The target was a VRR-NUC domain-containing protein from Acetobacteraceae.

Target sequence: MMMRRHRPIQQRESALHTHIWEALQTLLPSDCLAWSVENNNLGPIRGKSHVARGCIAGVPDLHILYRGRLLLIELKIPTGRLTPKQQEFLANARHCGAPTAVCRSLEDVVAFLKEQGVRLKGAL

Starting nanobody, numbered sequentially along the chain: EVQLVESGGGVVQPGGSLRLSCVASRILSDDYVMAWYRQTPGNQRDWLATIIGSGRTYYADSVKGRFTVSRDNAKNTVYLQMNSLRPEDTALYYCRDEVNNYWGQGTLVTVSS

Predicted starting complex, target first:
């Protein structure tokens, strides 16, 4: 008997996010400060209040502060597409000098961090 | 396989113009973020310009007003029009698909008298 499940894109991206976050807890050196940003809990009323206080749509899922540089990582499952707001944020971030990446796996995240000069713990 | 192919580089005098092309081997979708970078020996790649799915464009201050990024979706091509070129614009120019993290092979631009 074969059972199949279809997970919504949001659940699969949440699982990817959790996996990568857990890995980063062991991989990041002490000169990296990382945190996550949640943008998907906004209703119409809360969305208006958040915008009034400066919350911005399209902000990437992971932020890493490394030696004064803000590294921005948007996480997507392999089939995930960027929204127009995510596209705009990435372009604006590049204009402001912040490195950005769209990552679909831990390997993508590791490659981006190495490209930025981060010395990760362990061999990857 | 390389998914992006740059062309249009060459030797030009200061004040001259060049148009670079970046041909993608797949159809560009409306969720793309395509960018141009340049690199000199021993240095990191410098971001220059971005075009996103809506057609909106963004530029580094060092090239704003001189460089224009544009696209032709029918040809799967992104362009970089470079005007008023200066010796410090001499570099290897790359296009990048920011969504899929693909780099082209680069095309060399030399600005010298």
């Amino acid at each position: 008997m074969m059972m199949r499940r279809h997970r919504p894109i949001q659940q699969r991206e949440s699982a990817l996010h959790t996996h990568i976050w857990e890995a980063l807890q062991t991989l990041l050196p002490s000169d990296c400060l990382a945190w996550s940003v949640e943008n998907n809990n906004l209703g119409p009323i809360r969305g208006k209040s958040h915008v009034a206080r400066g919350c911005i749509a399209g902000v990437p899922d992971l932020h890493i502060l490394y030696r004064g540089r803000l590294l921005l990582i948007e996480l997507k499952i392999p089939t995930g597409r960027l929204t127009p707001k995510q596209q705009e944020f990435l372009a604006n971030a590049r204009h402001c000098g912040a490195p950005t990446a769209v990552c679909r796996s831990l390997e993508d995240v590791v490659a981006f961090l190495k490209e930025q000069g981060v010395r990760l713990k362990g061999a990857l | 396989e390389v998914q992006l192919v740059e062309s249009g580089g060459g030797v030009v005098q200061p004040g001259g113009s060049l148009r670079l092309s970046c041909v993608a081997s797949r159809i560009l979708s409306d969720d793309y973020v395509m960018a141009w970078y340049r690199q000199t020996p021993g240095n990191q790649r410098d971001w220059l310009a971005t075009i996103i799915g809506s057609g909106r464009t963004y530029y580094a201050d060092s090239v704003k007003g001189r460089f224009t990024v544009s696209r032709d979706n029918a040809k799967n091509t992104v362009y970089l029009q470079m005007n008023s070129l200066r010796p410090e614009d001499t570099a290897l120019y790359y296009c990048r698909d920011e969504v899929n993290n693909y780099w082209g092979q680069g095309t060399l631009v030399t600005v010298s008298s």

All structures were predicted, and the binding outcomes were computed from their interfaces rather than measured.

The first round made the replacement Y32H in CDR1, and the binder was predicted to bind no differently. Its Tyr32 had only grazed the target's Gln87, and histidine made no consistent contact. The neighboring Asp31 lost a hydrogen bond to the backbone of target Leu82, at no apparent cost. The starting design remained the current lead.

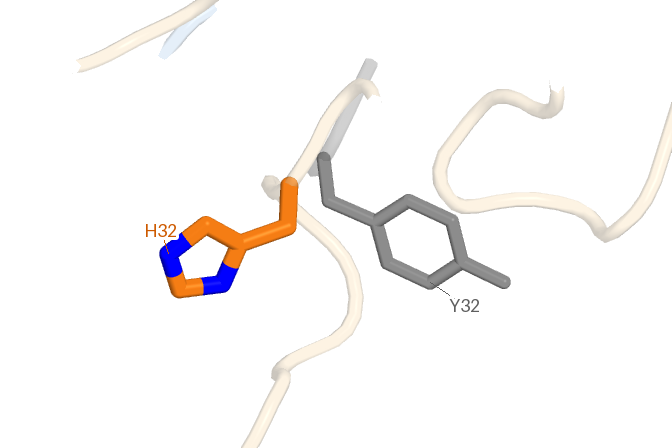
Y32H is shown with no target residue near enough to draw; in the close-ups the old side chain is gray, the new one orange and target residues blue. Here and below, any dashes link polar atoms that lie close in one sampled model; the discussion ignores those that don't recur across predictions.

The predicted verdict on I52L, in CDR2, was greatly reduced binding. The binder's Ile52 had rested against Gln87 and Glu88 on a target helix. With leucine, the complex could not be modelled reliably, so the new contacts were unknown. The two side chains are equally large but branch at different carbons, which suggested that shape mattered here. Isoleucine was retained.

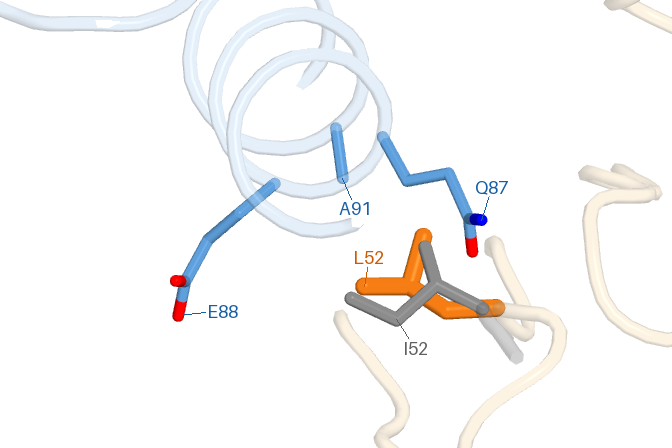
I52L is shown with target Gln87, Glu88 and Ala91.

With S29K in CDR1, binding was expected to stay level with the current lead. The binder's Ser29 had brushed target Arg81, and the longer lysine packed against it, although both are positively charged. Elsewhere, binder Arg56 gained a salt bridge to target Glu88, while binder Tyr59 lost its backbone hydrogen bond to target His95. These changes may have offset one another, and the replacement was not kept.

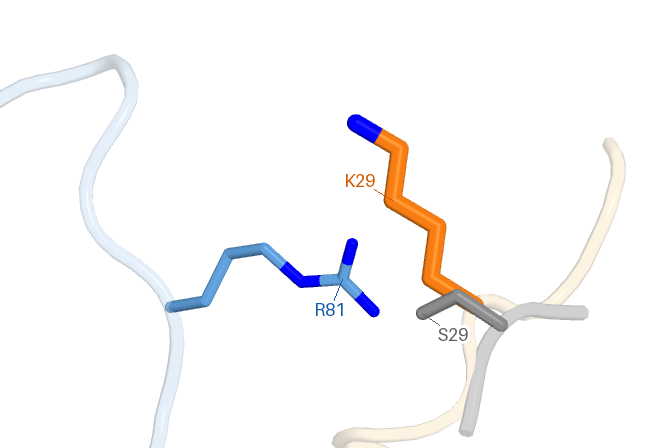
S29K is shown with target Arg81.

After V33T, also in CDR1, the binder was predicted to bind more loosely. Its Val33 had packed against target Gln87, but the threonine variant gave no trustworthy placement on the target. Threonine has nearly the shape of valine, with a hydroxyl in place of a methyl group, so the position probably needed a nonpolar surface. Valine stayed.

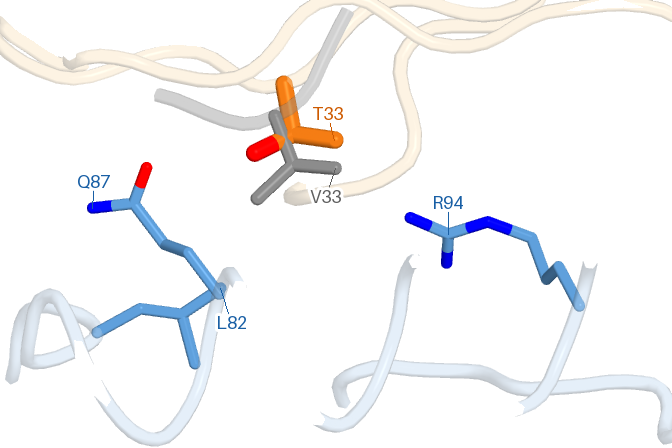
V33T is shown with target Leu82, Gln87 and Arg94.

The next round combined Y32R in CDR1 with Y58W in CDR2, and predicted binding improved. Arg32, like the tyrosine before it, hardly reached target Gln87. The binder's Tyr58 had lain against target Ala91 and Asn92, whereas the larger tryptophan also covered Glu88 and His95 and formed a hydrogen bond to Asn92. Binder Arg56 gained a salt bridge to target Glu88, and framework Tyr37 lost its packing against target Arg94. The contacts pointed toward tryptophan, but the round could not separate the two replacements. Both entered the current lead.

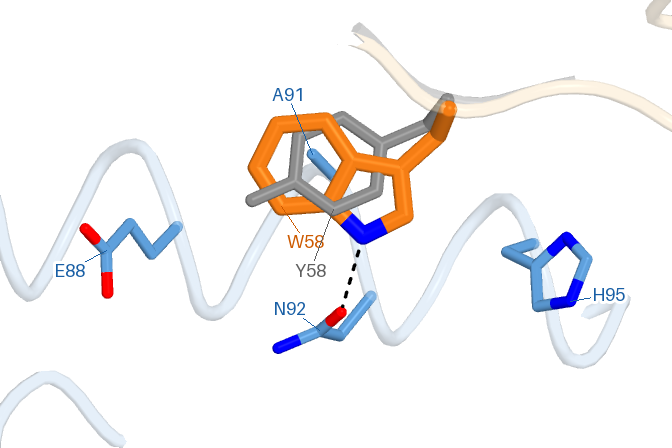
Y58W is shown with target Glu88, Ala91, Asn92 and His95.

The CDR3 replacement V99T was predicted to make the binder grip the target better. Threonine preserved valine's packing against target Leu82, and its backbone now formed a hydrogen bond to target Arg104. Because this bond came from the main chain, the small polar side chain may have helped indirectly, by letting the loop settle into a better position. This variant became the current lead.

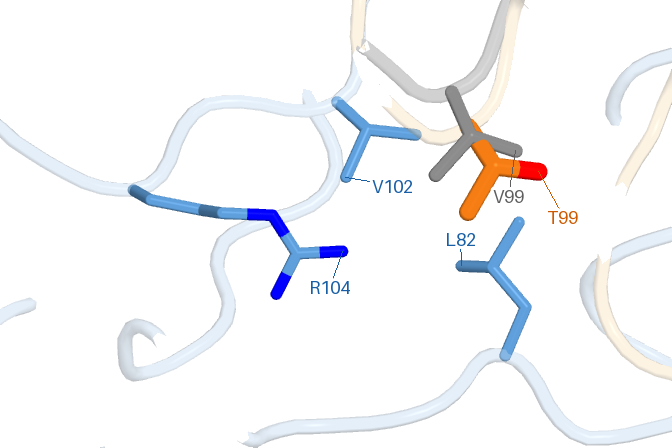
V99T is shown with target Leu82, Val102 and Arg104.

For D30E in CDR1 together with T99M, the computed verdict was sharply reduced binding. The binder's Asp30 had formed a salt bridge with target Arg81 and a backbone hydrogen bond to Gln87, but glutamate merely skimmed Gln87. Methionine packed against target Arg81 and Leu82 without the backbone bond to Arg104. Binder Asp31 also lost its packing on Leu82, although binder Glu98 gained a salt bridge to target Arg94. Either of the longer side chains could have disturbed the fit, and neither was kept.

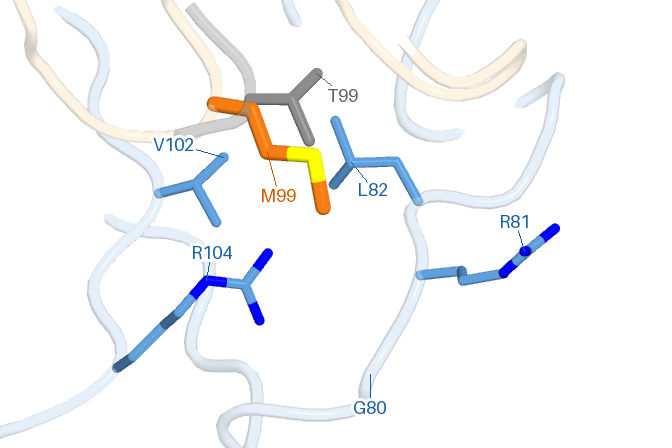
T99M is shown with target Gly80, Arg81, Leu82, Val102 and Arg104.

Once W58L was introduced, binding was expected to fall below that of the current lead. Leucine still reached target Ala91 and His95, but gave up tryptophan's packing on Glu88 and Asn92 and its hydrogen bond to Asn92. Binder Arg56 picked up contacts with both of those residues, apparently without making up for the broad ring. Trp58 was retained.

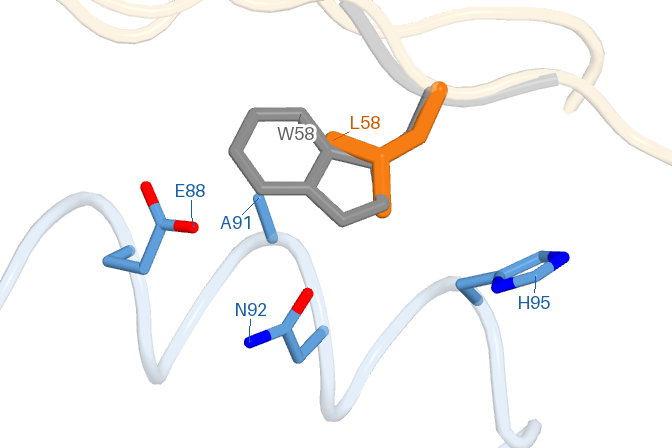
W58L is shown with target Glu88, Ala91, Asn92 and His95.

After D31N in CDR1, the modelled binder likely held the target less tightly. Asparagine kept aspartate's packing against target Arg81 and Leu82, as well as the hydrogen bond to the Leu82 backbone. Only the salt bridge to Arg81 disappeared. Since the side chains are almost identical in shape, this was good evidence that the negative charge itself contributed. Asp31 stayed.

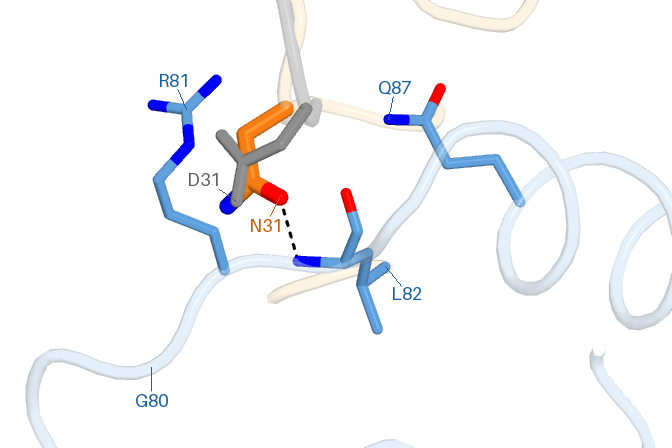
D31N is shown with target Gly80, Arg81, Leu82 and Gln87.

I52L was then tried on the current lead, and predicted binding deteriorated. This time the contacts could be read: leucine packed against target Gln87 and Glu88 as isoleucine had, but the adjacent binder Gly53 lost its backbone hydrogen bond to Gln87. The different branching may have nudged CDR2 out of position. Isoleucine was again retained.

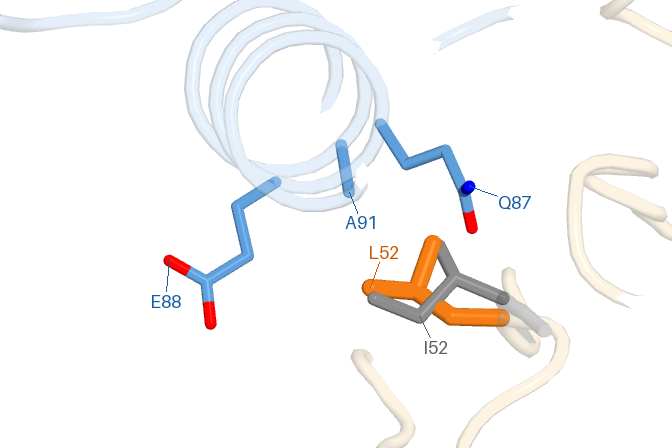
I52L is shown with target Gln87, Glu88 and Ala91.

Pairing W58Y with T99L was predicted to make the binder bind far worse. The pair removed the tryptophan that had spanned the target helix from Glu88 to His95, along with the threonine that had contacted target Leu82 and Arg104. No dependable model of the complex emerged, so the loss could not be traced to particular contacts or to either replacement. Both were discarded.

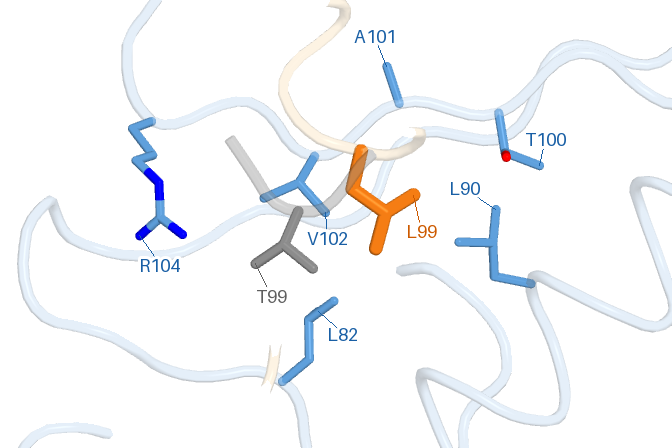
T99L is shown with target Leu82, Leu90, Thr100, Ala101, Val102 and Arg104.

The predicted verdict on G53P in CDR2 combined with T99R was reduced binding. Proline, which lacks a backbone amide hydrogen, packed against target Gln87 but lost glycine's hydrogen bond to it. Arg99 kept threonine's contacts with target Leu82 and Arg104 and added a hydrogen bond to the backbone of target Gly80. However, it also brought positive charge close to the target's Arg81 and Arg104. The lost bond and the repulsion were both plausible causes, and the current lead stood.

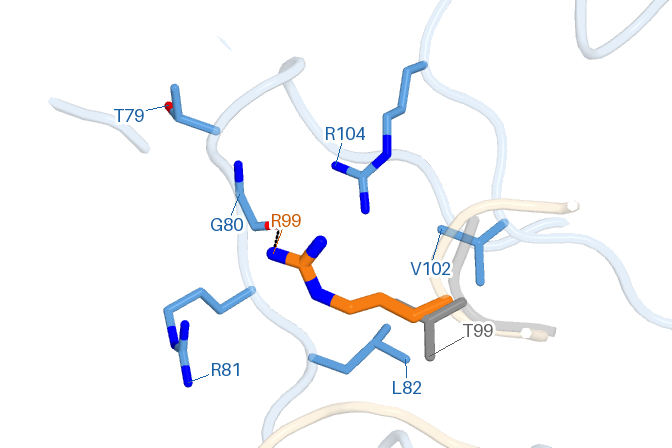
T99R is shown with target Thr79, Gly80, Arg81, Leu82, Val102 and Arg104.

With D31T, binding was expected to decrease relative to the current lead. Threonine still packed against target Arg81, but the salt bridge was gone, as were the packing on target Leu82 and the hydrogen bond to its backbone. Like asparagine, a neutral polar residue seemed unable to stand in for aspartate, and it was not kept.

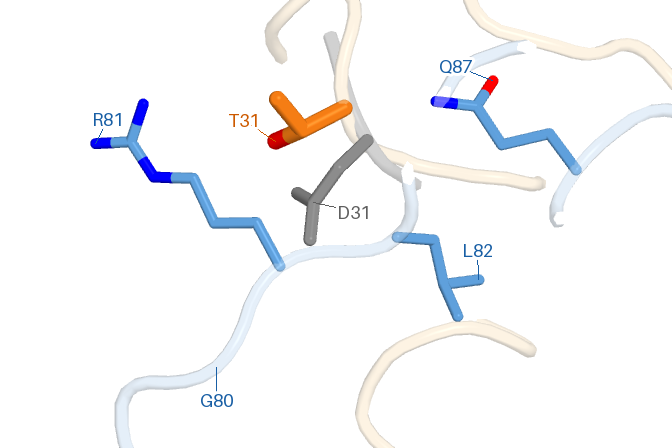
D31T is shown with target Gly80, Arg81, Leu82 and Gln87.

After I52D and Y59Q, both in CDR2, the binder was predicted to bind more loosely. Aspartate scarcely met target Gln87 and gave up isoleucine's packing on Glu88, itself an acidic residue. Gln59 preserved tyrosine's backbone hydrogen bond to target His95. Binder Arg56 gained packing on Glu88, and binder Glu98 a salt bridge to target Arg94. The lost nonpolar contact at position 52 was the likelier cause, though it was not isolated. Neither replacement was carried forward.

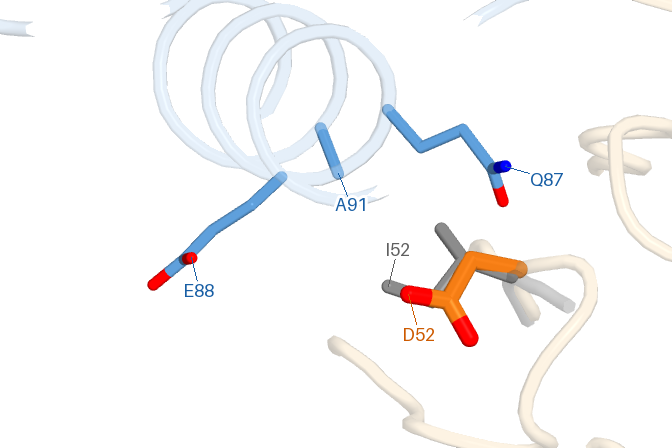
I52D is shown with target Gln87, Glu88 and Ala91.

Predicted binding after T99Q declined. Glutamine still packed against target Leu82 but lost the backbone hydrogen bond to Arg104. The effect spread to CDR1, where Asp30 lost its backbone bond to target Gln87 and Asp31 lost both its packing and its hydrogen bond with Leu82. Polarity alone was evidently insufficient at position 99, and threonine's compactness probably mattered too. Thr99 stayed.

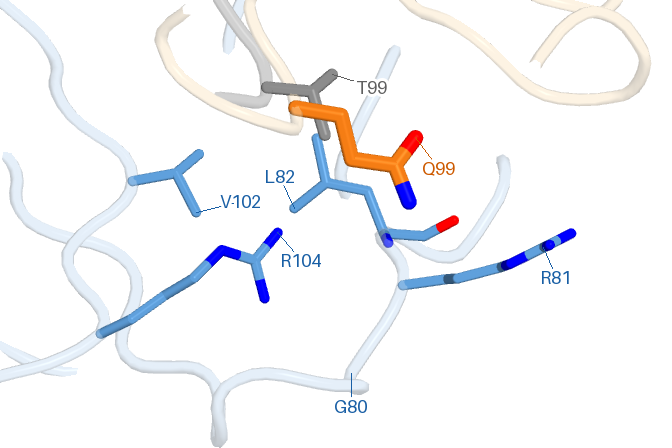
T99Q is shown with target Gly80, Arg81, Leu82, Val102 and Arg104.

The charge reversal R96E in CDR3 was predicted to make the binder bind better. Its Arg96 had sat close to the like charge of target Arg94, and glutamate formed a salt bridge there instead. Binder Glu98 also gained packing and a salt bridge with Arg94, plus a hydrogen bond to target Thr100. Turning repulsion into attraction appeared to help the surrounding loop engage, and the variant became the current lead.

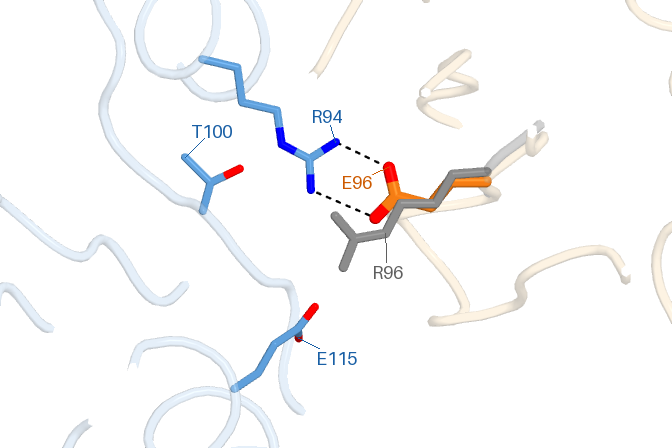
R96E is shown with target Arg94, Thr100 and Glu115.

The computed verdict on Y59W was essentially unchanged binding. Binder residue 59 formed the same backbone hydrogen bond to target His95 with either ring, as it had with glutamine. A contact made through the main chain presumably had little to gain from a larger side chain, and tyrosine was retained.

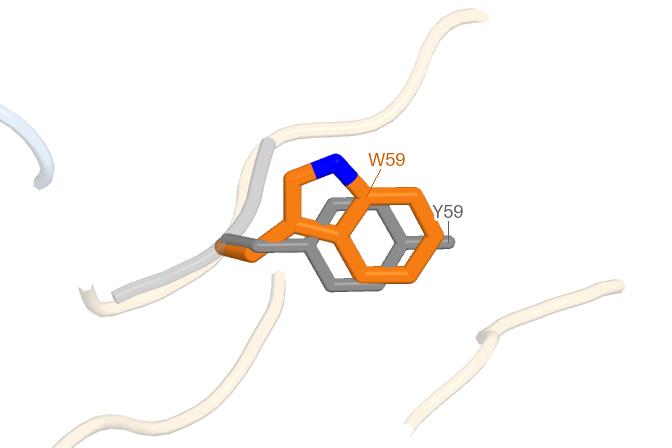
Y59W is shown with no target residue near enough to draw.

Once D31H and the CDR3 replacement E98W were combined, binding was expected to drop far below that of the current lead. Histidine kept only the packing on target Arg81, losing the salt bridge and the contacts with Leu82. Tryptophan packed against target Leu90, Ala91, Arg94 and Thr100, but gave up glutamate's salt bridge to Arg94 and its hydrogen bonds to Thr100 and the Ala101 backbone. Binder Asn100 gained a hydrogen bond to target Arg104, while binder Tyr37 and Thr50 lost their packing on Arg94 and Ala91, respectively. Added bulk apparently could not repay the loss of the acidic groups, although their separate shares were unknown. The pair was dropped.

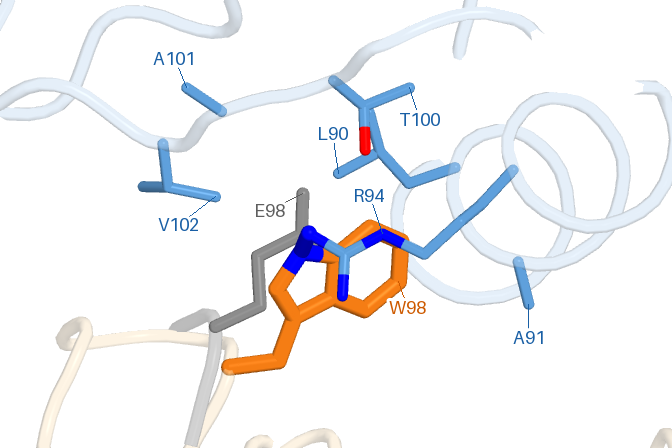
E98W is shown with target Leu90, Ala91, Arg94, Thr100, Ala101 and Val102.

After S29I, the modelled binder likely bound much more loosely. Serine had only brushed target Arg81, and isoleucine made no lasting contact, but its neighbors changed. Binder Asp30 lost its salt bridge to Arg81 and its backbone bond to target Gln87, while binder Asp31 gained a backbone bond to Gln87 and lost its packing on Arg81. Since lysine had been tolerated in an earlier design, isoleucine's branching or hydrophobicity, rather than size alone, may have shifted CDR1. Serine stayed.

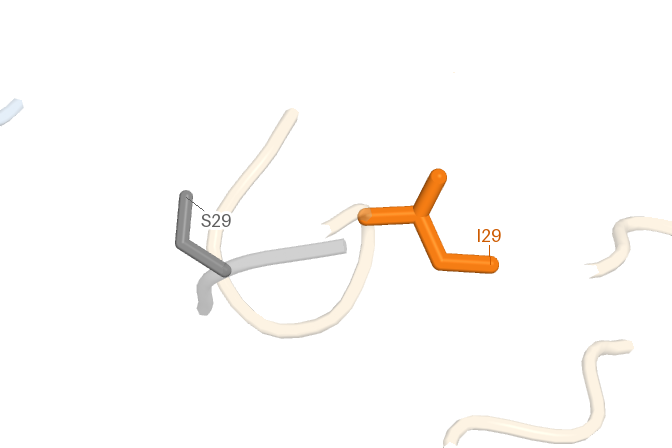
S29I is shown with the old binder laid onto the new pose and no target residue near enough to draw.

The best design overall carried Y32R, Y58W, R96E and V99T. Its interface was modelled with confidence, and it was predicted to bind far better than the starting nanobody.

Final sequence: EVQLVESGGGVVQPGGSLRLSCVASRILSDDRVMAWYRQTPGNQRDWLATIIGSGRTWYADSVKGRFTVSRDNAKNTVYLQMNSLRPEDTALYYCEDETNNYWGQGTLVTVSS

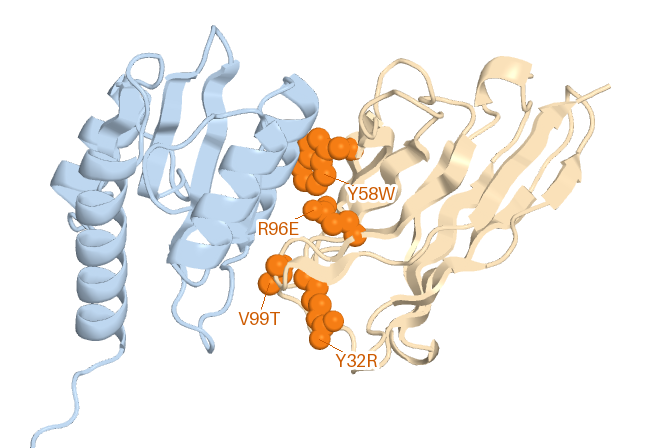
The whole final complex is shown with the target pale blue, the binder pale orange and the side chains that differ from the start as orange spheres.

Taken together, the predictions favored a binder that met the target's arginines with acidic side chains: Asp30 and Asp31 at Arg81, and Glu96 and Glu98 at Arg94, which framework Tyr37 and Trp47 also contacted. Along the target helix from Gln87 to His95, they favored nonpolar, branched Val33 and Ile52, a broad tryptophan at binder position 58, and an intact backbone bond from Gly53. Beside target Leu82 and Arg104, a compact threonine did best at binder position 99, while positions 32 and 59 seemed tolerant of change. The predictions argued against positive charge facing Arg94, neutral residues at binder position 31, longer side chains at 99, and even conservative replacements at 33 and 52. They also disfavored isoleucine at 29, which appeared to unsettle the acidic residues beside it.